The target was a DUF2116 family Zn-ribbon domain-containing protein.

Target sequence: MERFCLDCNLPLKGRADQKFCSQHCRNNYNNDHKDPQQDPVKAINKILRKNREILKKLNPDGKTKISKQHLLATGFRFDYFTHLYQNKKGNTYHFCYEYGYLSLENEEYLLVTEYKGLMISL

Starting nanobody, numbered sequentially along the chain: QVQLQESGGGLVQAGGSLRLSCAASGHTYSIAGMGWFRQAPGKEREFVGAIRLRDGSTSYADSVKDRFTISRDNAKNTVYLEMNNLKPEDTAVYYCAAAVFDFALLTAPDDYEYWGQGTQVTVSS

Here is the predicted structure of the unmutated complex.
């Protein structure tokens, strides 16, 4: 009976106990099959980092309006953020690190950027 | 919370100069930009200029370009508006404002979260 690599599904040649055709396949399989419930911090951080990169790329000038549909199309996860900021008008901004978003009317979002520390260091 | 205190206003003859100061206190680490606005009686609040704290870049309204300069003193948490060649039409209450978000232009009043109480500048003929 033919045996197959657990990662790439190509036929294996060699020892009966071999599970992968290469070290690359072993590493890729182990990384893809880590149980998120065993390392939920790493899993959540991966989502937050991806959200941050999406917001950064969409908002190079620090202030951008974007449709909800466009933001969803990037794979952005609205349920994962690091913190909130509520302004005096009661508007609540969600942040993935320094990049934030605010829900607007007409299914739009305002993308914003925090910058902290320079005034303190001065 | 951030508090802003303007000073340096007063009466000056046309062609003269004034230097306004805006001292920031409180949670100043949350500020990304500082701006100056002015309001003459019966008029809307008008953008004068702003400084972006990330890189120190400045912008100005066309009506004050080349006459007004914004600078900052890092050690004192203070920004300045140096006004030269003042004209009677520069007469207004001048407001300092602080923005929480790092916007490239910072020209709209709604870009700013915190406001000072204002200082009167009067330019006589």
């Amino acid at each position: 009976m033919e045996r197959f690599c657990l990662d790439c599904n190509l036929p294996l040649k060699g020892r009966a106990d071999q599970k992968f055709c290469s070290q690359h396949c072993r590493n890729n399989y182990n990384n893809d099959h880590k149980d998120p419930q065993q390392d939920p911090v790493k899993a959540i951080n991966k989502i937050l980092r991806k959200n941050r990169e999406i917001l950064k790329k969409l908002n190079p000038d620090g202030k951008t309006k974007i449709s909800k549909q466009h933001l969803l199309a990037t794979g952005f996860r609205f349920d994962y953020f690091t913190h909130l900021y509520q302004n005096k008008k009661g508007n609540t901004y969600h942040f993935c690190y320094e990049y934030g978003y605010l829900s607007l009317e007409n299914e739009e979002y305002l993308l914003v950027t925090e910058y902290k520390g320079l005034m303190i260091s001065l | 919370q951030v508090q802003l205190q303007e000073s340096g206003g007063g009466l000056v003859q046309a062609g003269g100069s004034l230097r306004l100061s805006c001292a920031a206190s409180g949670h100043t680490y949350s500020i990304a930009g500082m701006g100056w606005f002015r309001q003459a009686p019966g008029k809307e609040r008008e953008f004068v200029g702003a400084i972006r704290l990330r890189d120190g870049s400045t912008s100005y309204a066309d009506s004050v370009k080349d006459r007004f300069t914004i600078s900052r003193d890092n050690a004192k948490n203070t920004v300045y508006l140096e006004m030269n060649n003042l004209k009677p039409e520069d007469t207004a209450v001048y407001y300092c404002a602080a923005a929480v978000f790092d916007f490239a232009l910072l020209t709209a009043p709604d870009d700013y979260e915190y406001w000072g109480q204002g200082t009167q500048v009067t330019v006589s003929s």

All structures and outcomes here were predicted by computation, and none was measured.

The first round made Phe103Arg in the binder's CDR3, where phenylalanine rested against the target's Gly62, Lys63 and Val112. Under this mutation, the predicted interaction was about the same. Arginine still reached Gly62 and Lys63 but left Val112, suggesting that a ring was not essential here. The mutation was not kept.

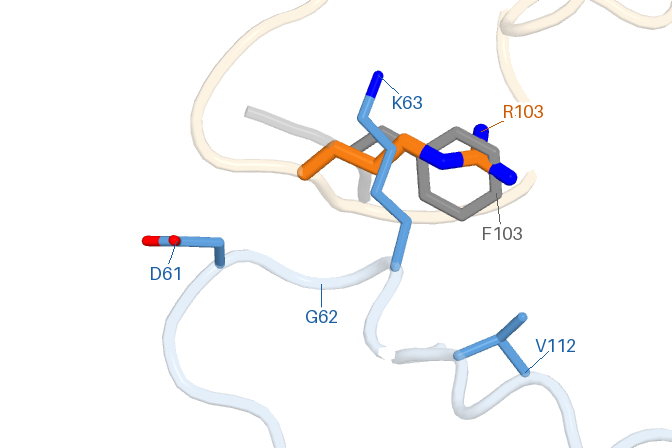
Phe103Arg, with the old side chain gray, the new one orange, and target Asp61, Gly62, Lys63 and Val112 blue. These views use one predicted model apiece and draw its polar contacts as dashes; the text goes by what most predictions agree on, which may be fewer bonds.

Next, Asp111Ser replaced a CDR3 aspartate that formed a salt bridge with target Lys63. It had little consequence for modelled complex formation. Serine only grazed the lysine, so the bridge probably contributed little, as is common for charge pairs exposed to water. The starting design stayed in place.

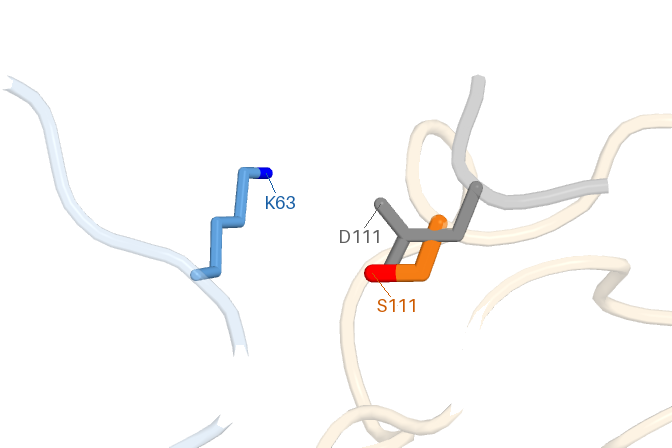
Asp111Ser beside target Lys63.

Ile31Tyr/Asp111Gly changed the same aspartate along with a CDR1 isoleucine that brushed target Tyr115. The binder bearing both was predicted to stick far worse than the best design so far, and was dropped. It could not be placed reliably on the target. Since serine had been tolerated at 111, the bulk of tyrosine or the flexibility of glycine seemed a likelier cause than the lost charge.

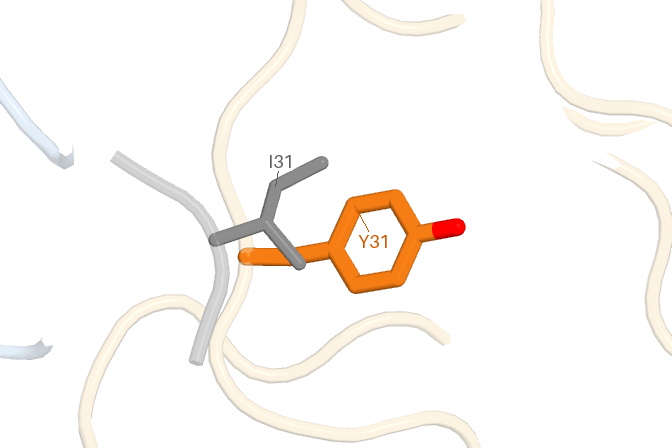
Ile31Tyr, with no target residue close enough to be drawn.

Thr28Leu altered a CDR1 threonine in glancing contact with target Met119. With leucine introduced, computed binding held steady. The new side chain only skimmed target Ile120, apparently too peripheral for its hydrophobicity to matter, and threonine was retained.

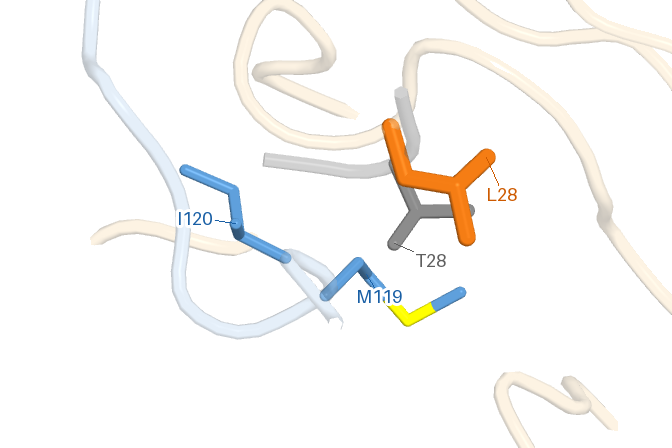
Thr28Leu near target Met119 and Ile120.

Phe101Leu shrank a CDR3 residue that nestled against Tyr85, Tyr93, Phe95, Val112 and Thr113 on the target's strands. The predicted interaction was essentially unaffected. Leucine held Tyr85, Tyr93 and Val112, while binder Asp102 gained contact with target Glu114. A smaller hydrophobic group seemed sufficient in this setting, but it was not adopted.

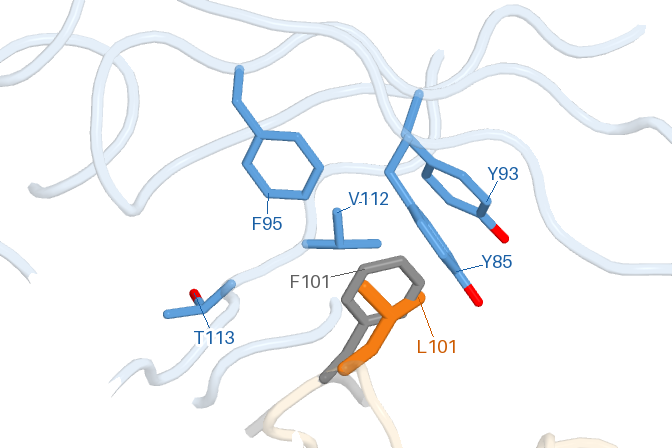
Phe101Leu among target Tyr85, Tyr93, Phe95, Val112 and Thr113.

Phe101Trp then put a larger ring on that same largely aromatic patch. This made no real difference to modelled complex formation. Tryptophan traded target Thr113 for Glu114 and hydrogen-bonded to Tyr93, but binder Val100 lost its packing against target Tyr85, as did binder Glu113 against target Lys88. Gains and losses may have cancelled, and phenylalanine stayed.

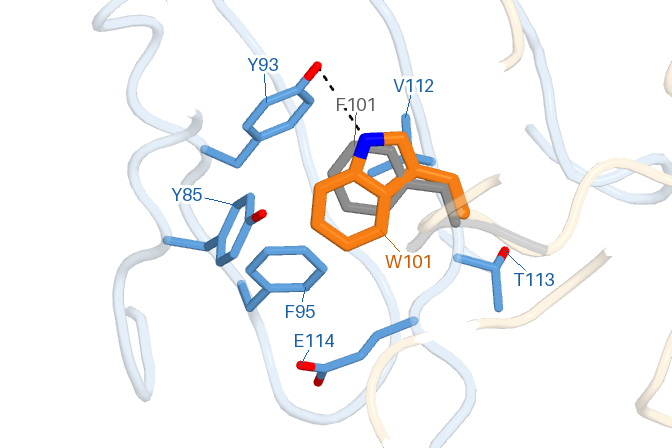
Phe101Trp among target Tyr85, Tyr93, Phe95, Val112, Thr113 and Glu114.

In CDR2, Leu53Phe/Arg54Gly replaced a leucine lying against target Met119 and an arginine lying against target Tyr115. This binder was expected to stick about as well as the best design so far. Phe53 took up contact with Tyr115, while Gly54 scarcely reached it and binder Asp102 lost it. The new ring may have compensated for the missing arginine. Neither mutation was carried forward.

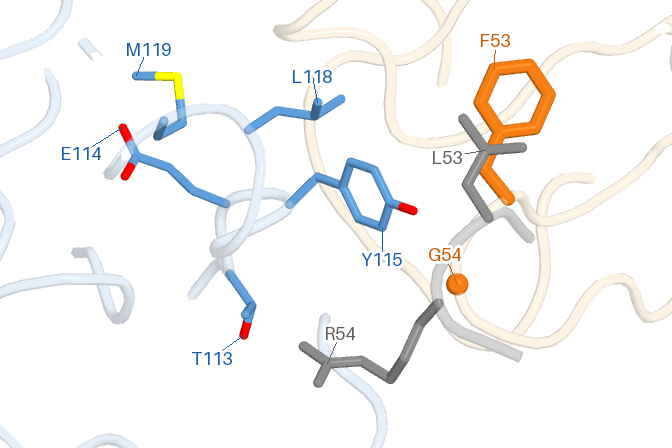
Leu53Phe/Arg54Gly with target Thr113, Glu114, Tyr115, Leu118 and Met119.

The following round, Leu53Trp, changed only the leucine beside target Met119. Introducing it gave tighter predicted binding. Tryptophan settled against target Tyr115, this time with binder Arg54 still present. An aromatic ring offers a tyrosine a broad packing surface, which plausibly explained the gain. This became the best design so far.

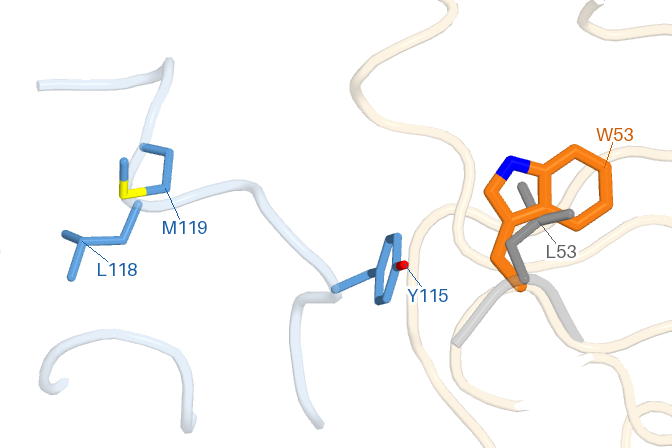
Leu53Trp with target Tyr115, Leu118 and Met119.

On that background, Glu113Phe replaced a CDR3 glutamate that touched target Asn87 and Lys88 and hydrogen-bonded to the Lys88 backbone. Interaction with the target was strongly disfavoured in the prediction. Phenylalanine lay against Tyr85 and Asn87, but neither it nor binder Tyr114 held Lys88. Its ring could not replace the hydrogen bond, which probably loosened this edge of the interface. Glutamate was kept.

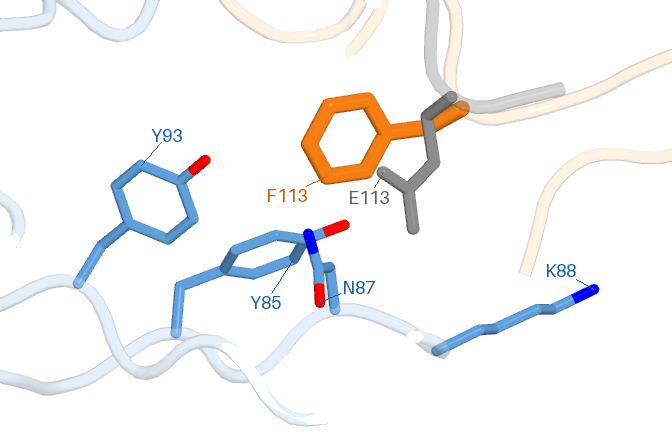
Glu113Phe with target Tyr85, Asn87, Lys88 and Tyr93.

Val100Leu/Phe101Ser changed CDR3 neighbours: valine touched target Tyr85, and phenylalanine now touched Tyr85, Tyr93, Phe95, Val112 and Glu114. The consequence for modelled complex formation was a large loss, and the pair was discarded. No dependable bound arrangement emerged. Small, polar serine probably left the hydrophobic patch uncovered, although Leu100 could also have contributed.

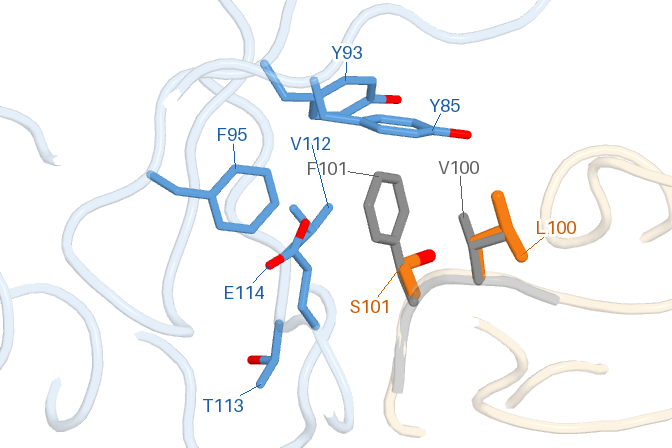
Val100Leu/Phe101Ser laid onto the earlier design's pose, with target Tyr85, Tyr93, Phe95, Val112, Thr113 and Glu114.

Phe103Ile returned to the ring beside target Gly62, Lys63 and Val112. The resulting binder was predicted to stick better than the best design so far. Isoleucine touched only Lys63, binder Phe101 regained target Thr113, and binder Asp110 lost its salt bridge to target Lys89. These contacts did not readily explain the gain, though a β-branched residue may have suited the local backbone. Ile103 was carried forward with Trp53.

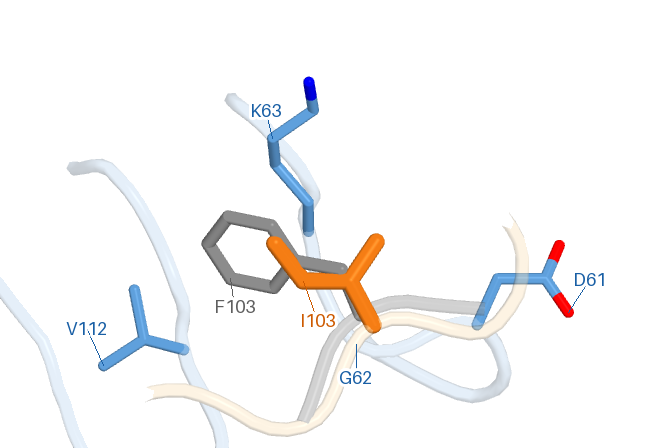
Phe103Ile with target Asp61, Gly62, Lys63 and Val112.

Arg54Tyr/Phe101Leu altered both the arginine on target Tyr115 and the phenylalanine on the aromatic patch. With these introduced, computed binding was far looser. The binder shifted: Tyr54 met target Lys116, Trp53 left Tyr115, and the backbone hydrogen bond of Asp102 moved from target Thr113 to Tyr115. Leu101 kept the aromatic partners but lost Val112 and Thr113. Leucine alone had been tolerated earlier, so Tyr54, the combination or the changed background may have caused the slip. Both mutations were set aside.

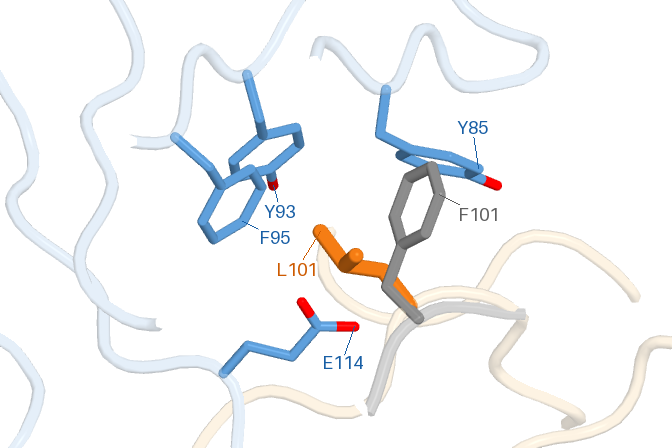
Phe101Leu, with the old binder laid onto the new pose, beside target Tyr85, Tyr93, Phe95 and Glu114.

Arg54Leu/Asp102Leu replaced charged residues that both touched target Tyr115, with Asp102 also packing against Thr113 and bonding to its backbone. Under this variant, the predicted interaction was heavily disfavoured. The leucines preserved those contacts, although binder Glu113 lost its hold on target Lys88. Local packing offered no explanation, but the charges may have helped to organise the binder's loops. The pair was rejected.

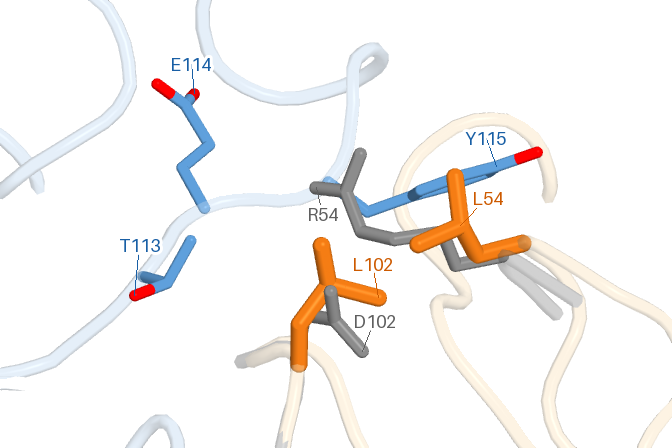
Arg54Leu/Asp102Leu with target Thr113, Glu114 and Tyr115.

Tyr29Leu/Phe101Leu changed the ring on the aromatic patch together with a CDR1 tyrosine that lightly touched target Lys116, Gly117 and Ser121. The result was a large loss in modelled complex formation. Leu29 made a backbone hydrogen bond with target Gly117, but Leu101 retained only Tyr93 and Val112. Thinner coverage of the patch may have mattered in this background, though the effect of losing Tyr29 could not be separated. Neither mutation was kept.

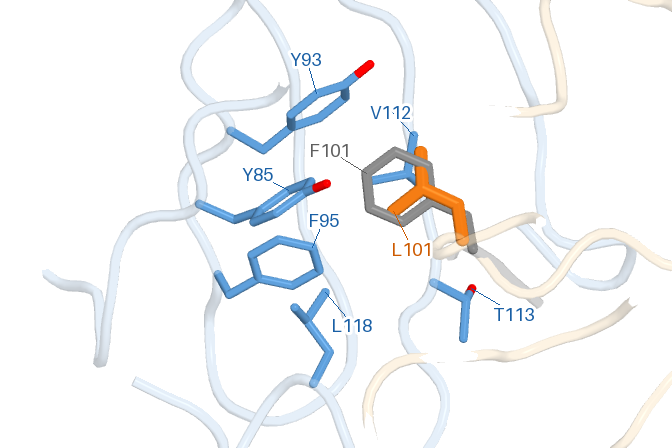
Phe101Leu with target Tyr85, Tyr93, Phe95, Val112, Thr113 and Leu118.

Trp53Tyr/Ala104Lys replaced the tryptophan on target Tyr115 and a CDR3 alanine that touched target Asp61 and shared a backbone hydrogen bond with it. The binder bearing both was expected to stick better than the best design so far. Both new residues preserved those contacts, and binder Arg54 gained a hydrogen bond to the backbone of target Glu114. The smaller ring may have given Arg54 room, and lysine may have complemented the acidic Asp61, although no salt bridge appeared. Neither could be credited alone, and both were kept.

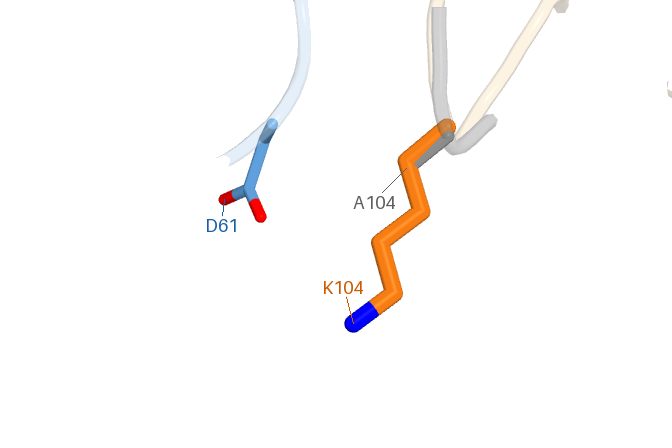
Ala104Lys beside target Asp61.

The best design overall carried Leu53Tyr/Phe103Ile/Ala104Lys. It was predicted to bind far better than the start, with a confidently modelled interface.

Final sequence: QVQLQESGGGLVQAGGSLRLSCAASGHTYSIAGMGWFRQAPGKEREFVGAIRYRDGSTSYADSVKDRFTISRDNAKNTVYLEMNNLKPEDTAVYYCAAAVFDIKLLTAPDDYEYWGQGTQVTVSS

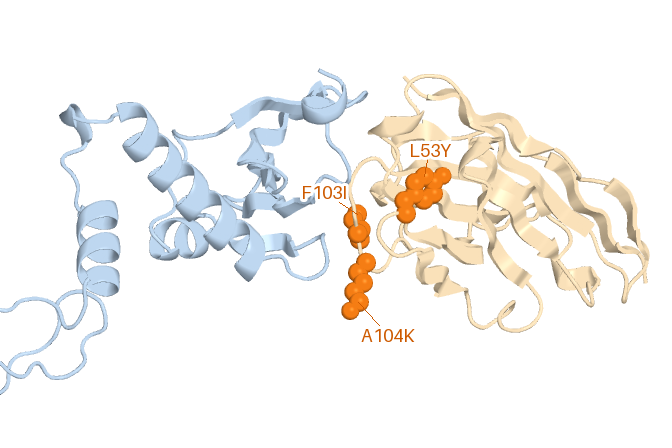
The final complex, with the target pale blue, the binder pale orange and side chains that differ from the start as orange spheres.

Against this target, the predictions favoured an interface led by CDR3. Binder position 101 called for a sizeable hydrophobic side chain over target Tyr85, Tyr93, Phe95 and Val112, with Val100 alongside. Phenylalanine was the safest choice, since leucine was tolerated alone but fared badly in later pairs. Backbone hydrogen bonds tied binder Asp102 to target Thr113 and binder Lys104 to target Asp61, while isoleucine was preferred to phenylalanine at 103, beside target Lys63. In CDR2, the predictions favoured an aromatic residue at 53 together with Arg54, both against target Tyr115.

The clearest thing to avoid was trading binder Glu113, with its hydrogen bond to the target's Lys88 backbone, for a hydrophobic ring. Paired mutations also cautioned against serine at 101, leucines at both 54 and 102, and tyrosine at 31 with glycine at 111. The salt bridges made by binder Asp110 and Asp111 each appeared dispensable.